# Side-chain swaps in a nanobody against UPF0298 protein SPy_0397

The residue to look at first is a loop phenylalanine on the target, UPF0298 protein SPy_0397/M5005_Spy0329 from Streptococcus pyogenes serotype M1. The starting nanobody gathers side chains around this ring and reaches onto neighboring tyrosine-rich strands.

Target: MFQKQERIGLVVYLYYNRDARKLSKFGDLYYHSKRSRYLIIYINKNDLDTKLEEMRRLKCVKDIRPSAFDDIDRQFVGNLHRDETNNHQKG

Starting nanobody: EVQLVESGGGLVQPGRSLTLSCAASGFTDNEYIGGWYRQAPGKQRELVAAIGFGSTSYADSVKGRFTISRDNAKNSIYLQMNSLRPEDTALYYCAAEQPAPPPGLYWGQGTQVTVSS

A model of the two together, with the target as the first chain:
Amino acid sequence: MFQKQERIGLVVYLYYNRDARKLSKFGDLYYHSKRSRYLIIYINKNDLDTKLEEMRRLKCVKDIRPSAFDDIDRQFVGNLHRDETNNHQKG
Amino acid sequence: EVQLVESGGGLVQPGRSLTLSCAASGFTDNEYIGGWYRQAPGKQRELVAAIGFGSTSYADSVKGRFTISRDNAKNSIYLQMNSLRPEDTALYYCAAEQPAPPPGLYWGQGTQVTVSS
């Protein structure tokens, strides 16, 4: 059965920015704030519980928080967002 | 201090379009997820659309009719509402989540959209 893939955004706080690459295997790394030492990672809802437990066990992870926005299906707009903004997205 | 100010609400006829704007200030380096919620009288508040960090999302009821966008240079979030229906009548709130510590969720005051003949 084909199901629509739902993704959940997690904020992952790190002790050190250099450890960000250790988290790329868990989901799509869409943003890394070097100043505030956090990552935004999107994970398939079906895999969330397993991957969340693995991430929480990493010594480099200070904390993980889900997004406060409601859990609805997300569509990604193509290019991975980095320190550059989406200034021209529909604007 | 974080501030969200909505504008663009009003009375429009069914089938017409309206653009809501939200001026977002006080966020560090545009590091926030922005979005729009709406609440009709007697109903629960519902997420309409969200944008941030390379993604957008829409409630099923507005897909294909509404488009969320963001202009970081103007610190603004927009909701283009096309093909408006009476059931879109609601108070629309801009909202934003700041991930940087201290994490927070912030709300605007709301702007009324009324779709009626």
């Amino acid at each position: 059965m084909f199901q629509k893939q739902e993704r959940i955004g997690l904020v992952v706080y790190l002790y050190y920015n250099r450890d960000a690459r250790k988290l790329s295997k868990f989901g799509d790394l869409y943003y890394h704030s070097k100043r505030s030492r956090y990552l935004i990672i999107y994970i398939n809802k079906n895999d969330l519980d397993t991957k969340l437990e693995e991430m929480r066990r990493l010594k480099c992870v200070k904390d993980i928080r889900p997004s406060a926005f409601d859990d609805i299906d997300r569509q990604f707009v193509g290019n991975l967002h980095r320190d550059e903004t989406n200034n021209h997205q529909k604007g | 201090e974080v501030q969200l100010v909505e504008s663009g609400g009003g009375l429009v006829q069914p089938g017409r379009s309206l653009t809501l704007s939200c001026a977002a200030s006080g966020f560090t380096d545009n590091e926030y997820i922005g979005g729009w919620y709406r609440q009709a009288p007697g109903k629960q508040r519902e997420l309409v659309a969200a944008i941030g960090f390379g993604s957008t999302s829409y409630a099923d009821s507005v897909k294909g009719r509404f488009t969320i966008s963001r202009d970081n240079a103007k610190n603004s979030i927009y909701l283009q509402m096309n093909s408006l229906r009476p059931e879109d009548t609601a108070l629309y709130y801009c909202a934003a989540e700041q991930p940087a510590p201290p994490p927070g969720l912030y709300w605007g005051q709301g702007t009324q959209v009324t779709v009626s003949s």

All structures and binding outcomes here are computed, not measured. Numbering is sequential along each chain and follows no antibody scheme, and that phenylalanine is target F69. Each round modifies the template, meaning the best design so far.

## Round 1: I33->M

Binder I33, in CDR1, rests against target F69. The I33->M mutation is predicted to leave affinity about the same, so the template stays.

Methionine keeps that contact and reaches target R74. The pose shifts, and binder T28 and D29 gain hydrogen bonds while E31 loses its own, possibly an even trade.

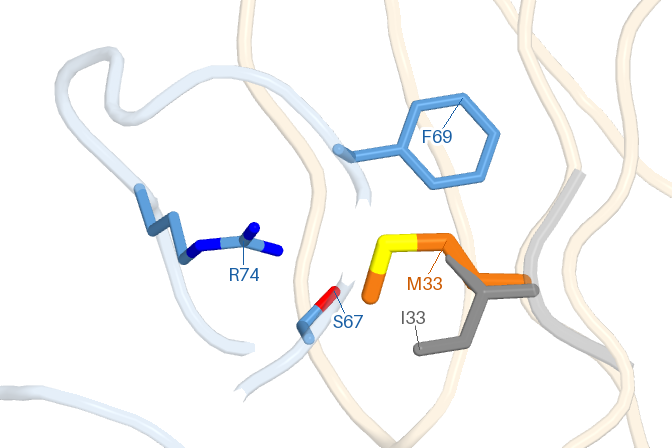
I33->M, with the old side chain gray, the new one orange, and target S67, F69 and R74 blue. Each close-up shows one of several predicted models, with close polar atoms joined by dashes; only those that persist from model to model count as bonds in the text.

## Round 2: E31->L

In CDR1, E31 hydrogen-bonds to target Y31, S33 and Y38. Introduced into this binder, E31->L is a predicted setback for binding and is dropped.

The nanobody docks differently, with leucine touching only target Y31. The likely problem is that a hydrocarbon cannot accept hydrogen bonds from those hydroxyls.

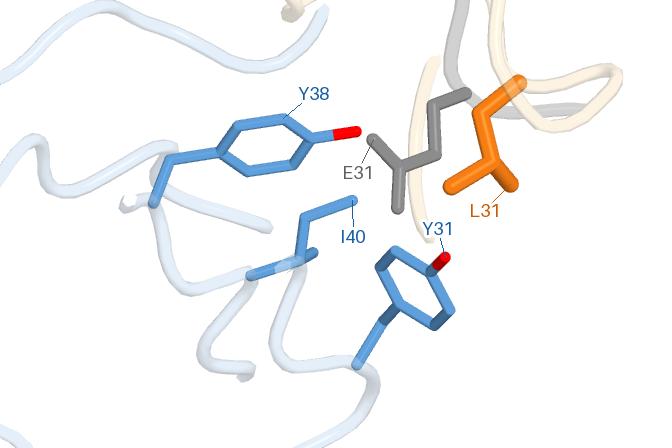
E31->L near target Y31, Y38 and I40, with the old binder overlaid on the new pose.

## Round 3: A50->T and P99->M

A50 in CDR2 touches target F69, while P99 in CDR3 sits on target V11, Y38 and I40. After A50->T and P99->M, the binder is expected to bind slightly tighter, and both swaps enter the template.

Threonine adds a hydrogen bond to target R74. Methionine loses target I40 but retains V11, Y38 and a backbone bond to Y13. Either swap could be responsible.

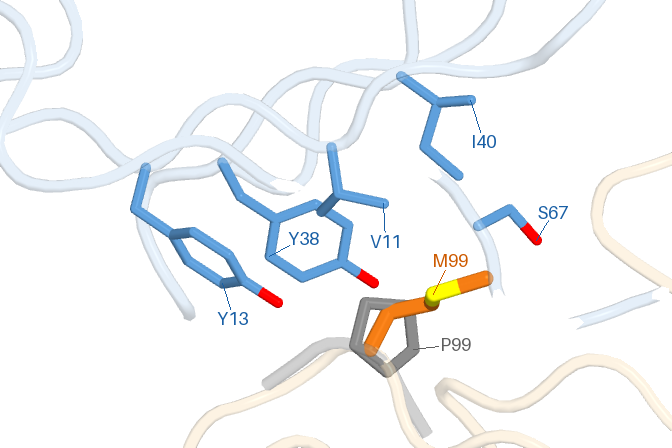
P99->M among target V11, Y13, Y38 and I40.

## Round 4: E31->S and F53->Y

Binder E31 now bonds to target S33, S36 and Y38, and CDR2's F53 lies against target Y30, Y31 and I40. When you put in E31->S and F53->Y, predicted affinity falls, so neither is kept.

Serine bonds to target Y31 and D83, and tyrosine to target Y38. Perhaps these cannot replace the glutamate's network, but the two effects aren't separated.

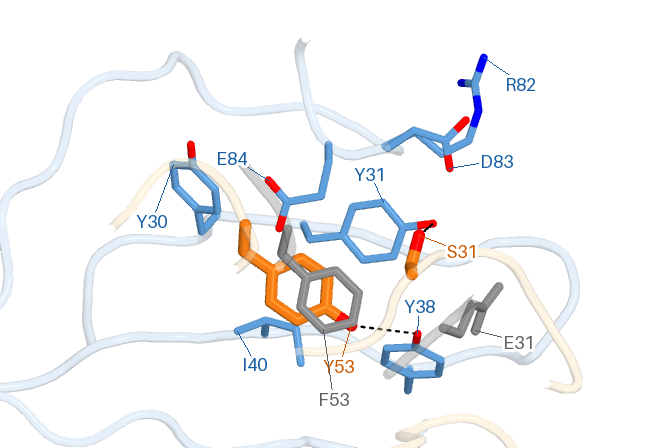
E31->S and F53->Y with target Y30, Y31, Y38, I40 and D83.

## Round 5: P103->R

CDR3's P103 leans on target Y13 and R65. P103->R is a modelled loss for binding, and proline stays.

Arginine forms a salt bridge with target D63 but sits near the positive R65, and binder E97 loses its bond to target S67. Repulsion and a disturbed loop may outweigh the bridge.

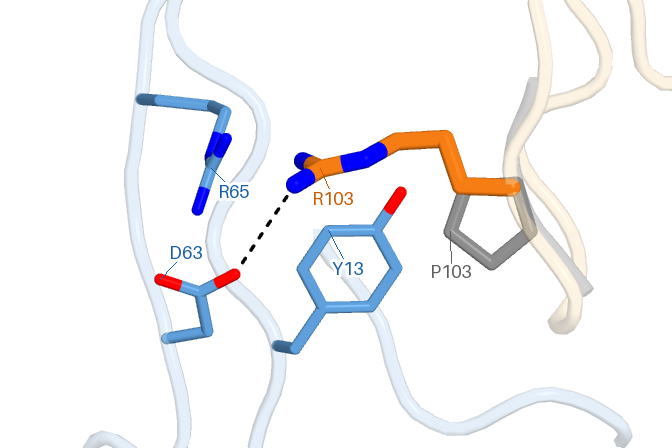
P103->R beside target Y13, D63 and R65, with the old binder overlaid on the new pose.

## Round 6: D29->W and E31->L

In CDR1, D29 grazes target R35, and E31 bonds to target S33, S36 and Y38. Together, D29->W and E31->L severely compromise predicted affinity and are discarded.

No reliable docking arrangement emerges, so there are no contacts to interpret. Removing both acids beside a polar, positive patch is a plausible cause.

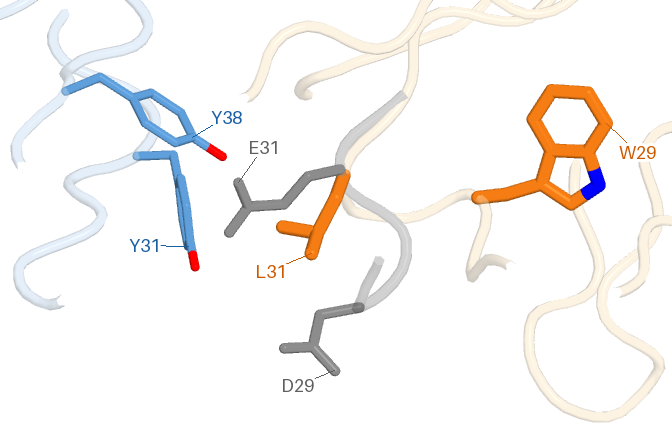
D29->W and E31->L with target Y31 and Y38, the old binder overlaid on the new pose.

## Round 7: S55->G

CDR2's S55 bonds to target Y30 through both side chain and backbone. In this binder, S55->G is computed to be a neutral change, leaving the template as it is.

The backbone bond survives and new bonds appear elsewhere, suggesting that the hydroxyl is dispensable.

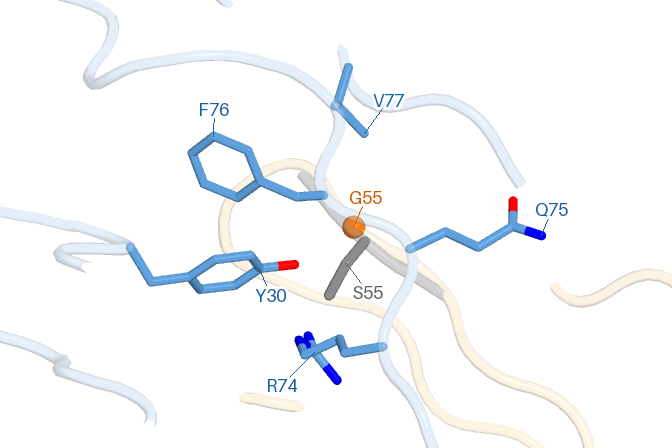
S55->G near target Y30, R74 and F76.

## Round 8: I33->F and A100->M

Binder I33 contacts target F69, and CDR3's A100 only brushes target S36 and Y38. After I33->F and A100->M, the binder is expected to bind as before, and neither carries forward.

Phenylalanine also reaches target I40, and methionine settles against target S36 and Y38, but binder P101 leaves target Y13. The extra bulk seems to redistribute packing without improving it.

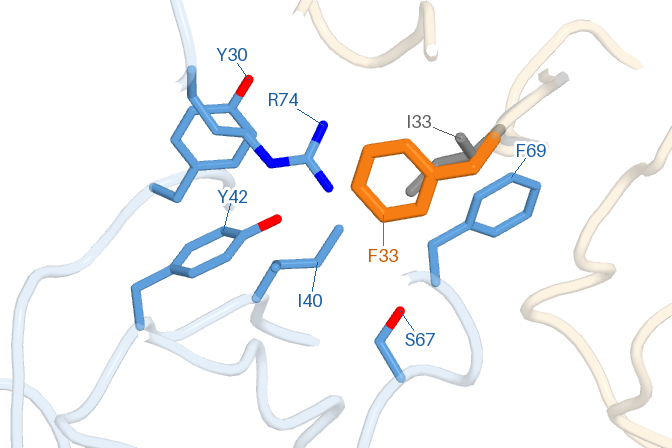
I33->F with target Y30, I40, Y42 and F69.

## Round 9: M99->F

Binder M99 covers target V11 and Y38. When you put in M99->F, modelled affinity rises, and this becomes the template.

The ring keeps those contacts and the backbone bond to target Y13, and recovers target I40. A broad, rigid side chain probably fills this hydrophobic patch better than methionine does.

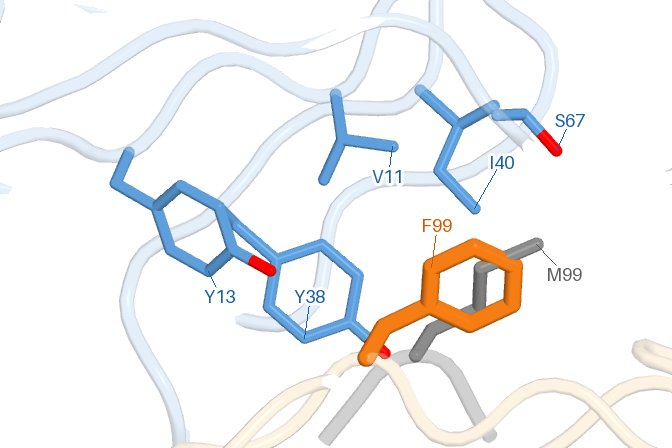
M99->F against target V11, Y13, Y38 and I40.

## Round 10: P103->R

In the current template, P103 touches just target R65. P103->R is a slight predicted loss and is left out.

Arginine bonds to the backbone of target P66 but again approaches R65, which fits charge repulsion. Binder framework residue Y37 also trades target D70 for D73.

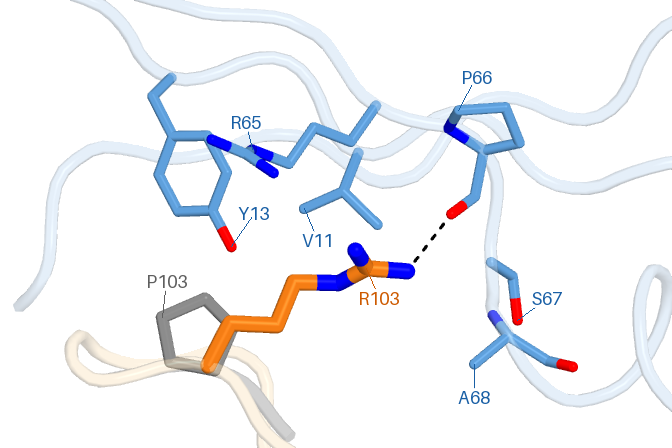
P103->R near target R65 and P66, with the old binder overlaid on the new pose.

## Round 11: A100->P and P103->R

Binder A100 skims target S36 and Y38, while binder P103 meets target R65. The A100->P and P103->R pair compromises computed affinity, so the template stands.

The new proline contacts target Y13, S36 and Y38, and arginine finds no stable partner. Relocating a proline may reshape CDR3 unfavorably, though neither swap can be singled out here.

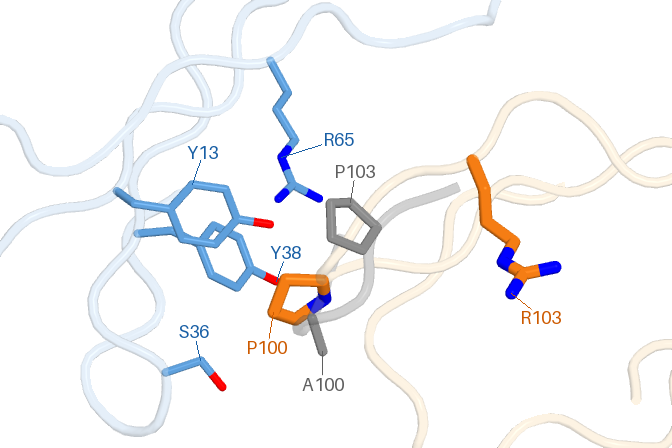
A100->P and P103->R with target Y13, S36, Y38 and R65.

## Round 12: E31->H and T50->D

Binder E31 bonds to target Y31, S33 and Y38, and binder T50 touches target F69. Introduced together, E31->H and T50->D are a slight predicted setback and aren't retained.

Of those hydroxyl partners, histidine keeps only target Y31, while also reaching Q89 and K90. Aspartate forms a salt bridge with target R74, which may partly compensate.

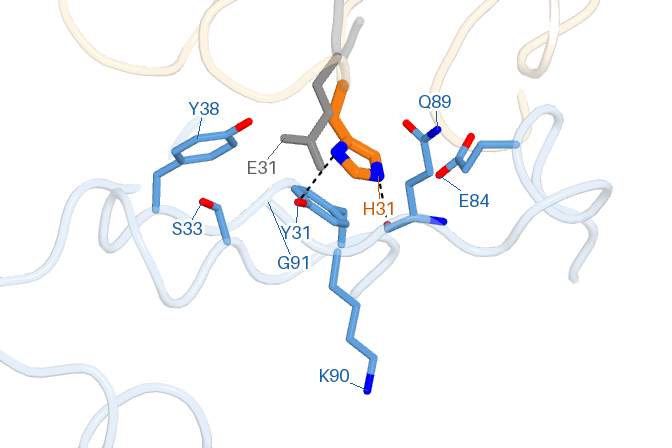
E31->H with target Y31, S33, Y38, Q89 and K90.

## Round 13: T50->A and S55->G

Binder T50 sits against target F69, and binder S55 bonds to target Y30. After T50->A and S55->G, the binder is predicted to bind tighter, and the template takes both.

The restored alanine touches target F69 and F76. Glycine makes little contact, but binder F53 gains a backbone bond to target Y30. Smaller residues may let CDR2 settle closer. S55->G alone is neutral on an earlier template, so the gain could reflect alanine, the combination or the changed background.

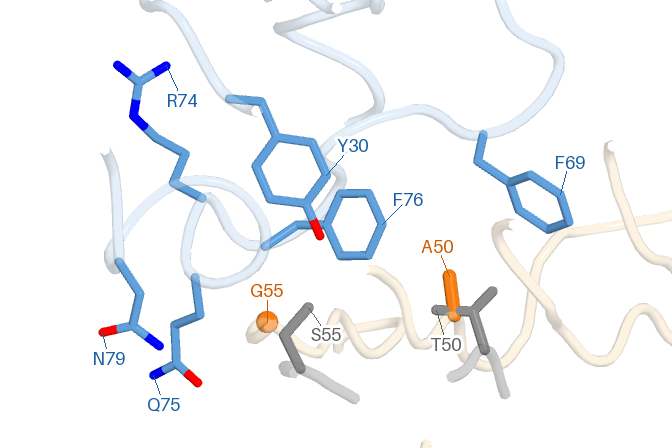
T50->A and S55->G near target Y30, F69 and F76.

## Round 14: A100->P

Binder A100 still makes only glancing contact with target S36 and Y38. When you put in A100->P alone, predicted affinity falls sharply, and the swap is rejected.

Proline meets target Y13 and S36, but binder E31 loses target Y31 and binder A50 loses target F69. Proline's constrained backbone may suit this loop poorly, with effects spreading across the interface.

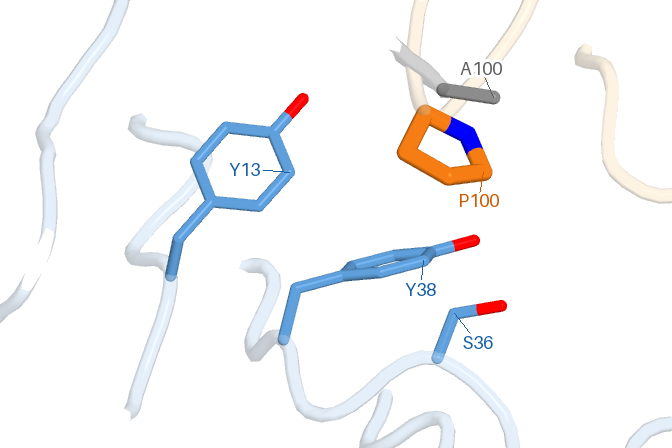
A100->P beside target Y13, S36 and Y38.

## Round 15: A100->H

The same alanine, at the edge of target S36 and Y38, now becomes histidine. A100->H is a computed gain for binding and joins the template.

Histidine hardly touches those residues either, although binder S57 gains a hydrogen bond to target D71. The local contacts don't explain the improvement.

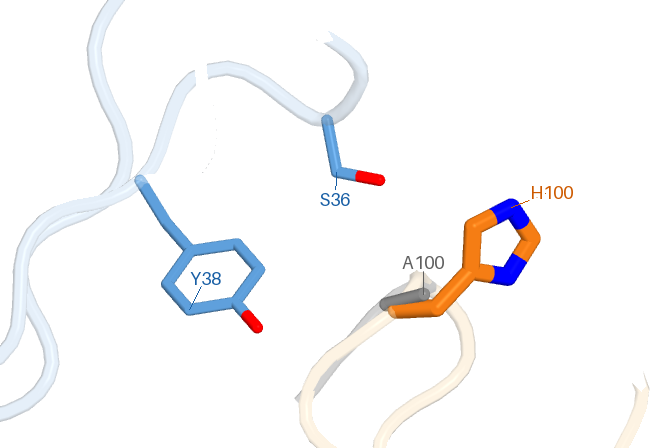
A100->H beside target S36 and Y38.

## Round 16: L105->I

CDR3's L105 rests on target A68. The L105->I mutation compromises predicted affinity, so leucine stays.

Isoleucine still touches target A68, but binder Y37 loses its bond to that residue's backbone, and binder D29 loses its salt bridge to target R35. Branching nearer the backbone may nudge the fit, despite new bonds to target R74.

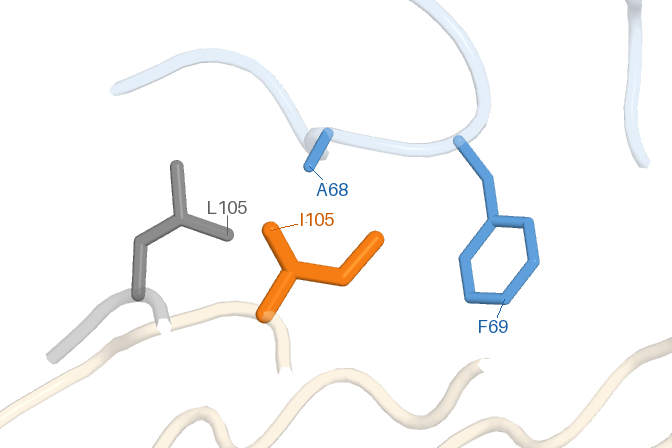
L105->I with target A68 and F69.

## What this target wants

The best design comes from round 15 and differs from the start by S55->G, P99->F and A100->H. Its predicted binding is far better than the starting design's, with moderate confidence in the modelled interface.

Final nanobody: EVQLVESGGGLVQPGRSLTLSCAASGFTDNEYIGGWYRQAPGKQRELVAAIGFGGTSYADSVKGRFTISRDNAKNSIYLQMNSLRPEDTALYYCAAEQFHPPPGLYWGQGTQVTVSS

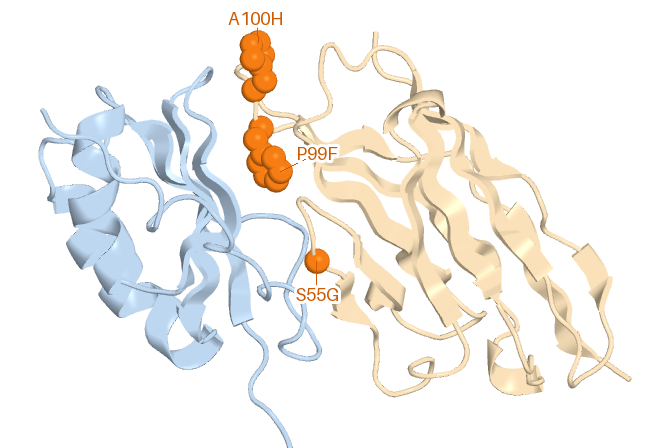
The final complex, with the target pale blue, the binder pale orange and side chains that differ from the start as orange spheres.

The predictions favor a hydrophobic cradle for target F69, built from binder I33, Y37, L47 and A50, with I33 and A50 also meeting target F76. On the strands they favor aromatic rings: binder F99 over target V11, Y38 and I40, alongside binder F53 against target Y30 and Y31.

Polar contacts surround this core. Glutamate is favored at binder position 31, facing the target's hydroxyls and R35, and every variant replacing it fares worse. The final model also pairs binder D29 with target R35, binder E97 with target S67, and binder S57 and K63 with target D73, though none of these is tested alone.

Elsewhere in the binder, the predictions favor the small A50 and G55 together, histidine at 100 and leucine at 105. They argue against leucine at 31, proline at 100, isoleucine at 105, and arginine at 103 beside target R65.